Side-chain replacements in a nanobody against a yeast TRAPP subunit

The target was a subunit of the trafficking protein particle (TRAPP) complex from budding yeasts of the order Saccharomycetales.

Target sequence: MGVKSIYILNKAGGLIFQRDFGDSLSKLDSNDYLVIAGTLHSVHAITTRISPVAGSSGLTVMETPSFSLHIFQSQTGIKFMILTDRQQYGIDSIASRIHHLYSDYVMKNPFYTLEMPIRCEKFDRYLGAYISTVA

Starting nanobody: QVQLQESGGGLVQAGGSLRLSCAASGSVSPDDIMGWYRQAPGKQRELVAAILTEDITMYANSVKGRFTISRDNAANTVYLQMNSLKPEDTAVYYCNVLRLLSPYSYIDYWGQGTQVTVSS

Backbone model:
Amino acid sequence: MGVKSIYILNKAGGLIFQRDFGDSLSKLDSNDYLVIAGTLHSVHAITTRISPVAGSSGLTVMETPSFSLHIFQSQTGIKFMILTDRQQYGIDSIASRIHHLYSDYVMKNPFYTLEMPIRCEKFDRYLGAYISTVA
Amino acid sequence: QVQLQESGGGLVQAGGSLRLSCAASGSVSPDDIMGWYRQAPGKQRELVAAILTEDITMYANSVKGRFTISRDNAANTVYLQMNSLKPEDTAVYYCNVLRLLSPYSYIDYWGQGTQVTVSS
Repeated sequence: MGVKSIYILNKAGGLIFQRDFGDSLSKLDSNDYLVIAGTLHSVHAITTRISPVAGSSGLTVMETPSFSLHIFQSQTGIKFMILTDRQQYGIDSIASRIHHLYSDYVMKNPFYTLEMPIRCEKFDRYLGAYISTVA
Repeated sequence: QVQLQESGGGLVQAGGSLRLSCAASGSVSPDDIMGWYRQAPGKQRELVAAILTEDITMYANSVKGRFTISRDNAANTVYLQMNSLKPEDTAVYYCNVLRLLSPYSYIDYWGQGTQVTVSS
């Protein structure tokens, strides 16, 4: 059980961050990546129509035969997609923590340009530390 | 052109069930995404559920586990089974067909809406 992957998209739907978590036995297979790639446009189109509201009312879940994808967006239109096993509990807390890490280590970084790929070492390190506590 | 007609709304007591139907007329493709949105007084319209393929569905977190979306491609009809209804589910429910044209463009078609009222 746990978070398998995290994707962050800019307003235009471009991928600005991606990271897989877990060992080889819990890792996404090539079919999972094809499902994600094949539905990305649809997910982006639907999520641009979701109100950027904090909390559980702002989360949307996409269910597939093998995983769940939890989606929310910031007030600036940045989209967060958390890929989990189908029975992940506590997703609201996980989403909130990821958003706080993004806010603290990416948005407040004076050298970061919004909409560009995230290359913030502290963000990546603290995200990894957090996800290891919820695996 | 696509025209959408919702049915199945009404008044129900909390804990009850309703089934919404939306029949589409005109040119609807199996590749079109069908879904349900709702709008309560004073709130923005929000996604309730969408069906991308028969195996891939999306739900607002607030309705997951209680609502089930399904689709009959031969009838060009989408359904929303709503169980364990709460007063918070009270809204006008709108049927939607979303046709994707390119990575960043799409066409929407909307129904007129059907009122769902859940009393306590």

The site comprised a target helix bearing His41, Ser42, Ile46 and Arg49, and a neighboring strand running from Thr60 to Glu63. The nanobody's CDR2 paired with that strand through backbone hydrogen bonds, while CDR3 lay against the helix. Numbering is sequential along each chain and follows no antibody scheme.

Nothing was measured in a laboratory: all structures and outcomes were computed. Each trial made several replacements in the incumbent, the best nanobody up to that point.

Trial 1 made Asp55→Ser in CDR2 and Asn96→Lys in CDR3. Asp55 had rested against target Pro65, and Asn96 had hydrogen-bonded to target Arg49. With these replacements, predicted binding went down. Ser55 still met the proline, but Lys96 only grazed the helix, and binder Tyr37 also lost its bond to Arg49. Bringing a positive charge near an arginine may have been unfavorable.

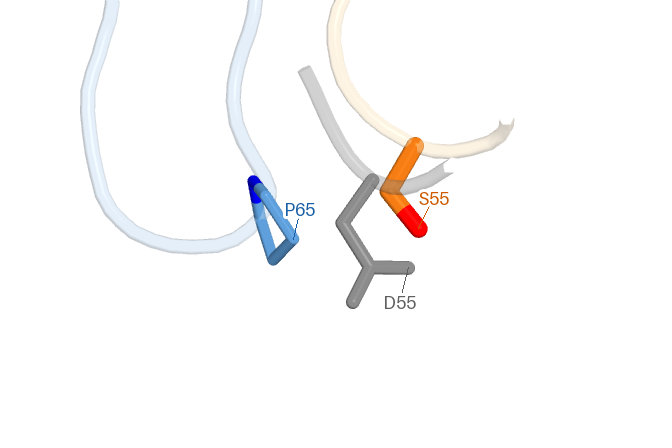
Asp55→Ser beside target Pro65, with the old side chain gray, the new one orange and target residues blue. Throughout, dashed lines are the polar contacts of just the one model drawn; the text follows the consensus of the predictions, so the two can differ.

Trial 2 made Tyr59→Phe in CDR2 and Pro103→Tyr in CDR3. Both old residues had hydrogen-bonded through their backbones, to target Val61 and His41 respectively. Versus the incumbent, the variant was predicted to bind better, and both replacements were carried forward. The two bonds survived, while Tyr103 also packed against target His41 and Gly13 and hydrogen-bonded to the glycine's backbone. This added reach was a plausible source of the gain, although Phe59 could have contributed.

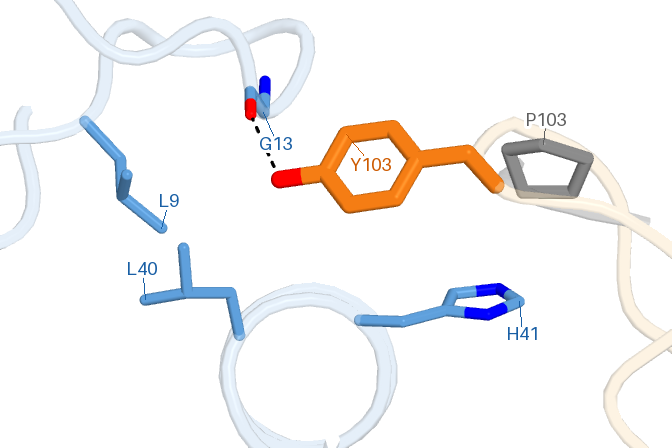
Pro103→Tyr with target Leu9, Gly13, Leu40 and His41.

Trial 3 combined Met58→Ile in CDR2 with Tyr103→Asn. Met58 had touched target Ile46, Met62 and Ile71, and Tyr103 had held Gly13 and His41. The resulting binder was a weaker predicted hit than the incumbent. Ile58 no longer reached Ile71, and Asn103 had no lasting contact. Both side chains were shorter than those they replaced, and either loss of reach might have mattered.

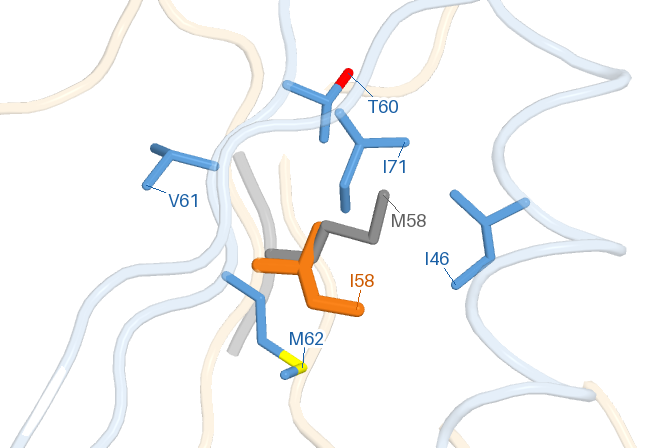
Met58→Ile among target Ile46, Thr60, Val61, Met62 and Ile71.

Trial 4 made Phe59→Leu and, in CDR3, Leu98→Ile. Phe59 had bonded to the backbone of target Val61, while Leu98 had lain against target Ala45 and Arg49. Modelled binding fell. The strand bond persisted, but Ile98 touched only Arg49, and binder Trp110 lost contact with that arginine. Isoleucine branches closer to the backbone than leucine and may have fitted the helix less well.

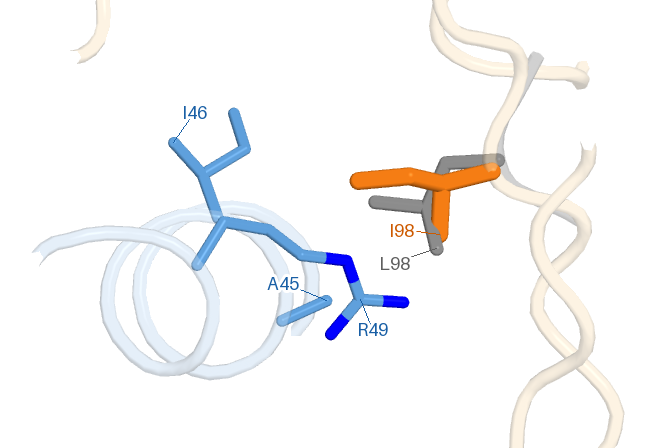
Leu98→Ile beside target Ala45, Ile46 and Arg49.

Trial 5 made Phe59→Asp, Leu98→Trp, Leu101→Asn and Asp108→Trp. Phe59 had paired with the target strand, and Leu101 had lacked a stable contact. Leu98 and Asp108 had both met target Arg49, the aspartate through a salt bridge. Against the incumbent, the variant was predicted to bind far worse. No reliable pose emerged, so new contacts could not be read. Crowding the arginine with two tryptophans while removing its charge partner was one possible cause.

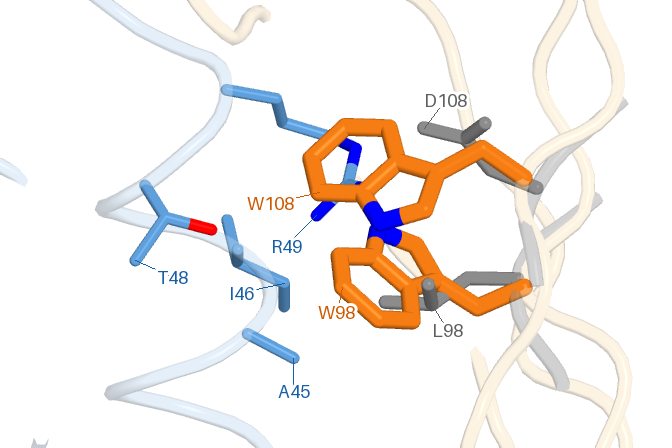
Leu98→Trp and Asp108→Trp, laid onto the earlier design's pose, with target Ala45, Ile46, Thr48 and Arg49.

Trial 6 paired Phe59→Leu with Tyr103→Gln, at the residues bonded to target Val61 and to target Gly13 and His41. This binder was computed to be a weaker hit. The backbone bonds to Val61 and His41 remained, but Gln103 reproduced none of the tyrosine's packing or its bond to Gly13. A flexible amide was probably a poor substitute for the ring, though Leu59 may have shared the cost.

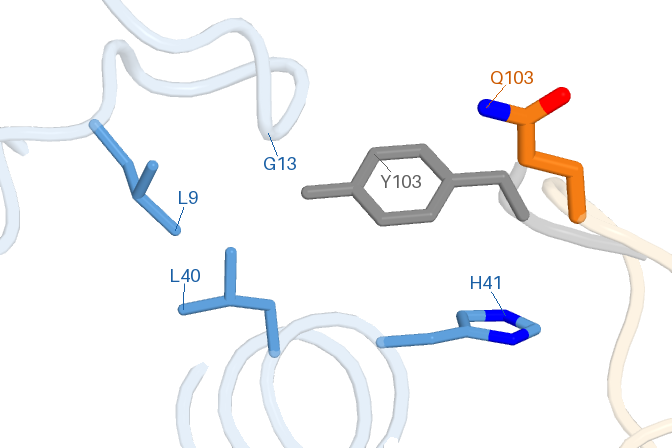
Tyr103→Gln near target Leu9, Gly13, Leu40 and His41.

Trial 7 made Asp55→Leu and Phe59→Tyr, where the old residues had touched target Pro65 and Val61 respectively. Binding was predicted to decline. Both contacts were retained, and only the packing of binder Leu47 on target Thr60 disappeared. The contacts explained little, but a more hydrophobic neighbor for the proline brought no evident benefit in this pairing.

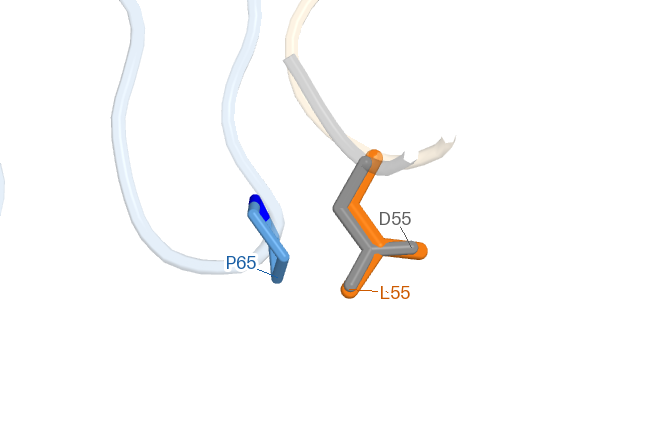
Asp55→Leu next to target Pro65.

Trial 8 made Asp55→Ser, Phe59→Val, Ser102→Gly and Asp108→Val. In that order, the old residues had engaged target Pro65, Val61, His41 and Arg49. Relative to the incumbent, the variant was expected to bind far worse. All four positions kept their partners, but Val108 could not form the salt bridge, and binder Tyr103 stopped packing on target Gly13. The lost charge pair was a likely contributor, although it was not tested alone.

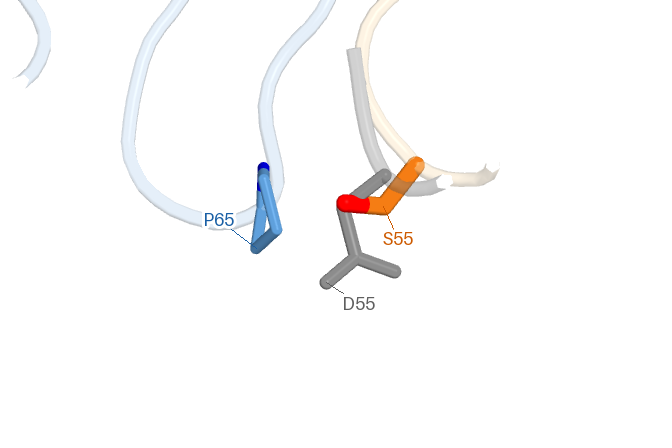
Asp55→Ser alongside target Pro65.

Trial 9 combined Ala50→Thr in CDR2 with Phe59→Leu. Ala50 had just brushed target Ile46, and Phe59 had bonded to target Val61. The binder carrying both was a far weaker predicted hit. Those contacts were unchanged, yet binder Leu98 left target Ala45 and binder Tyr106 lost a hydrogen bond to target Thr48. The larger, branched threonine may have disturbed the nanobody's seating, but the contacts did not account for so large a drop.

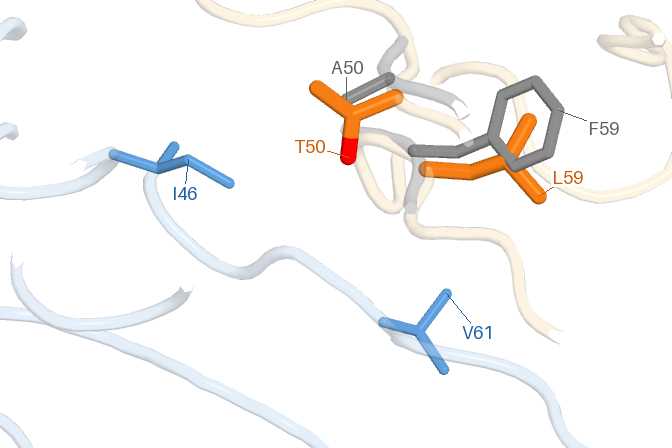
Phe59→Leu and Ala50→Thr with target Ile46 and Val61.

Trial 10 made Met58→Leu and Tyr103→Asp. The methionine had reached target Ile46, Met62 and Ile71, and the tyrosine had spanned Gly13 and His41. Computed binding went down. Leu58 exchanged Ile71 for Thr60, Asp103 found no regular partner, and binder Ser102 lost its backbone bond to His41. As in trial 3, a small polar residue at 103 seemed unable to hold the loop in the same way.

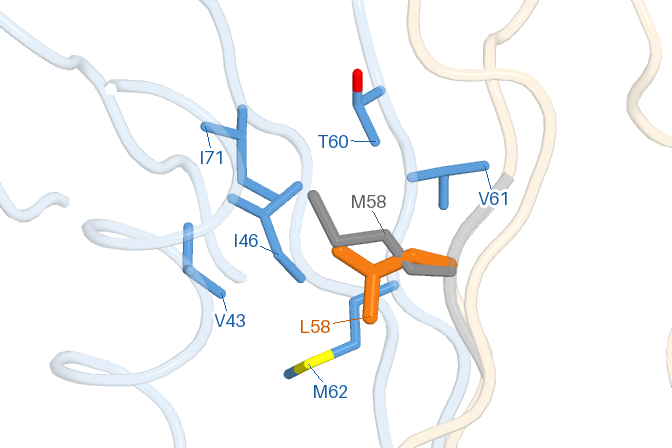
Met58→Leu among target Val43, Ile46, Thr60, Val61, Met62 and Ile71.

Trial 11 made Leu52→Arg and Asp55→Thr, both in CDR2. Leu52 had sat against target Ser42 and Met62, and Asp55 against Pro65. Versus the incumbent, the pair was predicted to bind far worse, and the complex could not be modelled with confidence. Arginine probably suited this largely nonpolar spot between helix and strand poorly, since burying an unpaired charge is costly.

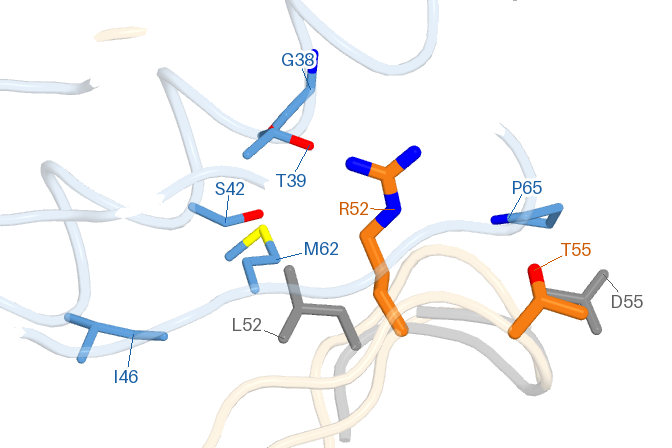
Leu52→Arg and Asp55→Thr, with target Gly38, Thr39, Ser42, Ile46, Met62 and Pro65.

Trial 12 made Asp55→Glu and Thr57→Ser. Asp55 had touched target Pro65, and the backbone of Thr57 had paired with that of target Glu63. This binder was a stronger predicted hit and became the incumbent, with both replacements retained. Both contacts persisted, while binder Leu52 shifted from target Met62 to Thr39. The conservative changes may have let CDR2 settle differently, but the contacts offered no clear explanation.

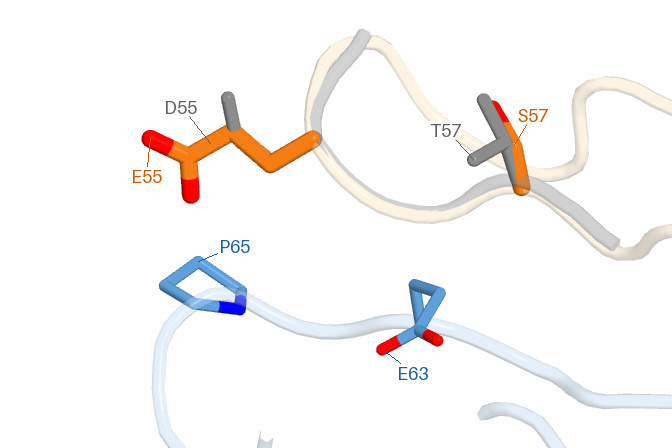
Asp55→Glu and Thr57→Ser beside target Glu63 and Pro65.

Trial 13 made Leu98→Asn and Tyr103→Phe. Leu98 had packed on target Ala45 and Arg49, while Tyr103 now touched target His44 as well as Gly13 and His41. Predicted binding dropped sharply. Asn98 hydrogen-bonded to Arg49 but gave up the packing, Phe103 made no persistent contact, and binder Gln44 and Leu47 lost their holds on target Ser51 and Ile46. Removing a nonpolar support and the tyrosine hydroxyl together may have shifted the whole pose.

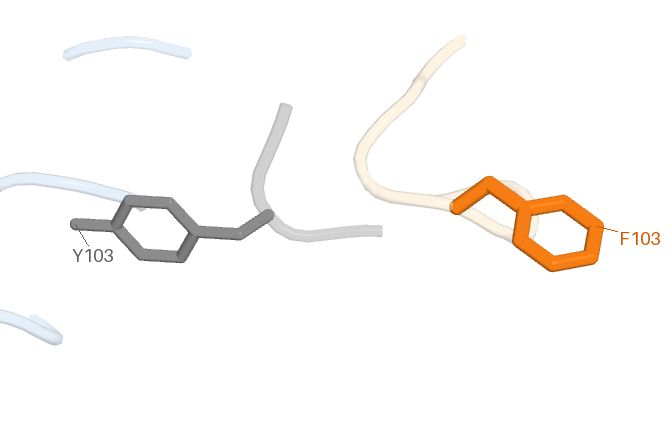
Tyr103→Phe, with the old binder laid onto the new pose and no target residue near enough to draw.

Trial 14 made Leu52→Phe and Thr53→Ser in CDR2. Leu52 had touched target Thr39 and Ser42, whereas Thr53 had no consistent partner. Compared with the incumbent, the variant was modelled as binding worse. Phe52 met target Ser42, Ile46 and Met62 but not Thr39, while binder Ile33 lost Ser42 and binder Leu47 lost Ile46. In this setting, the ring seemed to gain contacts at its neighbors' expense.

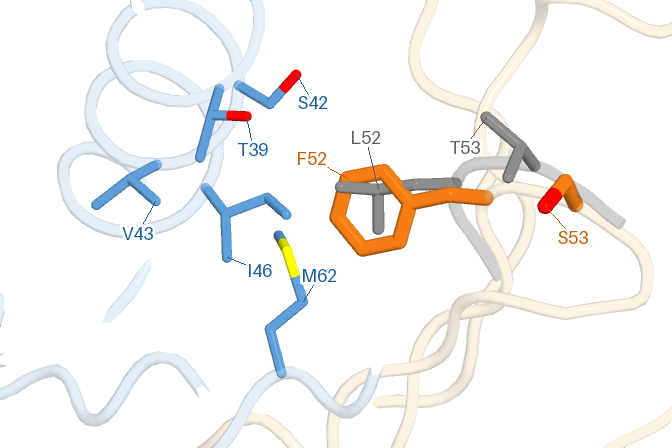
Leu52→Phe and Thr53→Ser, with target Thr39, Ser42, Val43, Ile46 and Met62.

Trial 15 made Ile33→Arg in CDR1, together with Phe59→Leu, Leu98→Phe and Tyr104→Ile. Ile33 had lain on target Ser42 and Ile46, Phe59 had bonded to Val61, Leu98 had met Ala45 and Arg49, and Tyr104 had touched Ala12. This binder was a far weaker predicted hit, with no dependable pose. Added charge and bulk against the helix were plausible causes, but the four effects could not be separated.

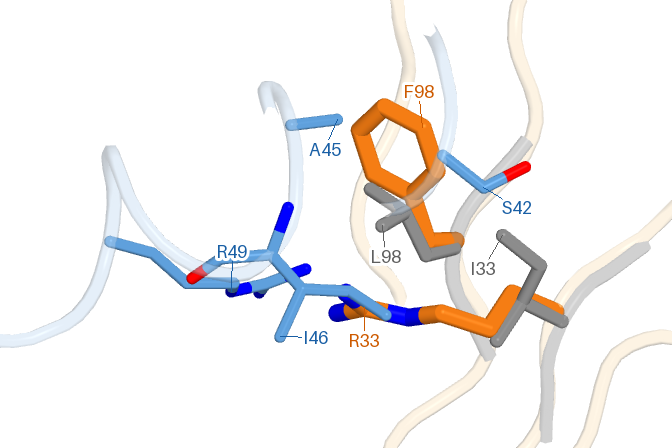
Ile33→Arg and Leu98→Phe, laid onto the earlier design's pose, with target Ser42, Ala45, Ile46 and Arg49.

Trial 16 paired Asp31→Lys in CDR1 with Leu52→Phe. Asp31 had made no lasting contact, and Leu52 had rested on target Thr39 and Ser42. Binding was expected to decrease. Lys31 stayed unengaged, and Phe52 repeated the contacts of trial 14, with the same losses at binder Ile33 and Leu47. The repetition suggested that the ring fitted imperfectly with the surrounding residues as they stood.

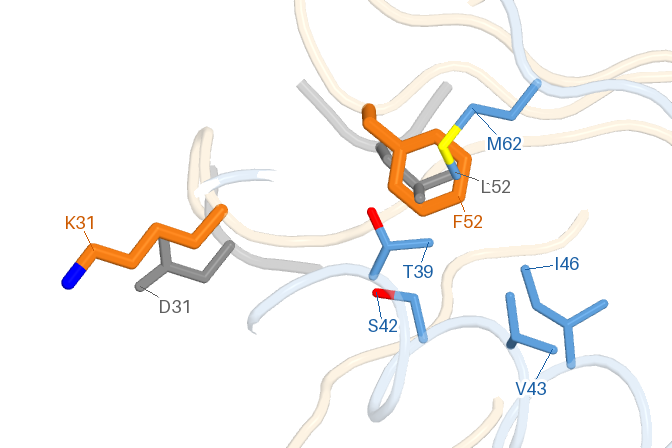
Leu52→Phe and Asp31→Lys, with target Thr39, Ser42, Val43, Ile46 and Met62.

Trial 17 made Pro30→Ser, Leu52→Phe, Leu100→Gly and Tyr103→Pro. Pro30, in CDR1, had no stable contact. Leu52 had touched target Thr39 and Ser42, Leu100 had touched His41 and Ser42, and Tyr103 had covered Gly13, His41 and His44. Versus the incumbent, the variant was predicted to bind better, and all four replacements were kept.

Phe52 now packed against target Thr39, Ser42, Val43, Ile46 and Met62. Ser30 and Gly100 made no steady contacts, and Pro103 rested on His41. Binder Tyr106 newly packed on target Ser42 and hydrogen-bonded to both its side chain and its backbone. Removing the leucine at 100 may have made room for Tyr106 and allowed Phe52 to seat more fully, although no replacement could be credited alone.

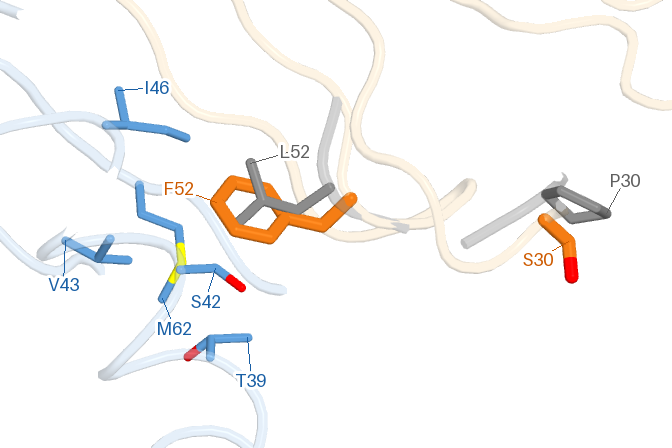
Leu52→Phe and Pro30→Ser, with target Thr39, Ser42, Val43, Ile46 and Met62.

Trial 18 made Leu98→Ile and Tyr104→Trp. Leu98 had by now come to lie on target Ile46 and Arg49, and Tyr104 on His41. The binder with these replacements was a far weaker predicted hit. Trp104 added a contact with target His44, but Ile98 lost Ile46, binder Phe52 lost Thr39 and Val43, and binder Pro103 left His41. The changes in CDR3 appeared to loosen packing as far away as CDR2.

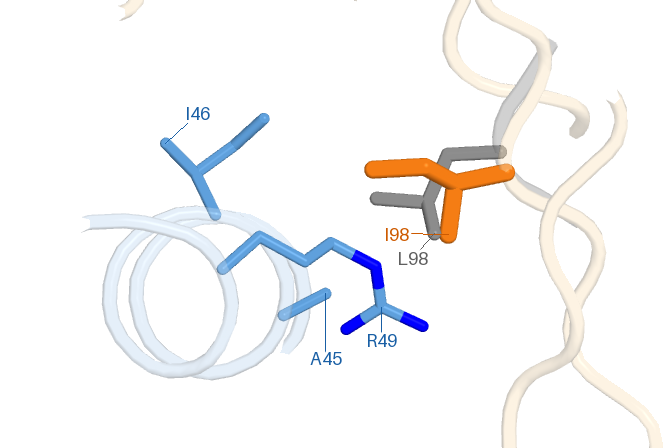
Leu98→Ile against target Ala45, Ile46 and Arg49.

The design from trial 17 was therefore the best overall, with a confidently modelled interface and far better predicted binding than the start. It carried Pro30→Ser, Leu52→Phe, Asp55→Glu, Thr57→Ser, Tyr59→Phe and Leu100→Gly, and position 103 had returned to proline.

Final nanobody: QVQLQESGGGLVQAGGSLRLSCAASGSVSSDDIMGWYRQAPGKQRELVAAIFTEEISMFANSVKGRFTISRDNAANTVYLQMNSLKPEDTAVYYCNVLRGLSPYSYIDYWGQGTQVTVSS

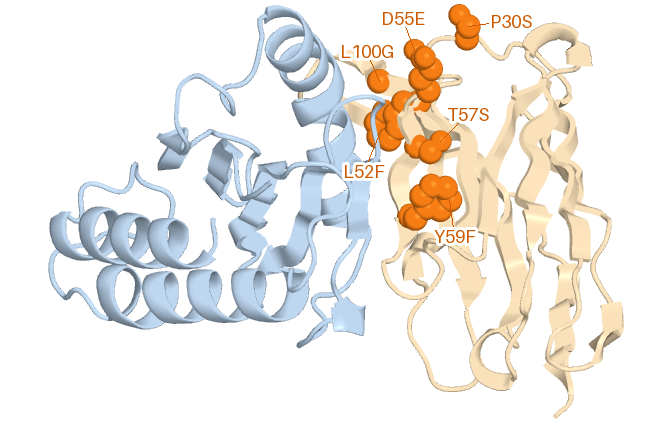
The whole final complex, with the target pale blue, the binder pale orange and side chains that differ from the start as orange spheres.

Along the target strand, the predictions favored backbone pairing from binder positions 57, 59 and 61 to target Glu63, Val61 and Leu59, accompanied by a salt bridge from binder Lys64 to Glu63. The preferred designs had an acidic residue at 55 and phenylalanine at 59, though neither was tested in isolation. Around target Ile46 and Met62, they favored nonpolar side chains: Leu47, Ile56, Met58 and Phe52, the last only together with the changes at 30, 100 and 103.

On the helix, the predictions favored Leu98 and the negative charge of Asp108 against target Arg49, and Tyr106 hydrogen-bonded to target Ser42. Target His41 suited a ring at 103, either tyrosine or, in the final arrangement, proline backed by Tyr104. They disfavored combinations that put positive charge at 33, 52 or 96, enlarged Ala50, replaced Leu98, removed the charge at 108, or placed an amide or acid at 103.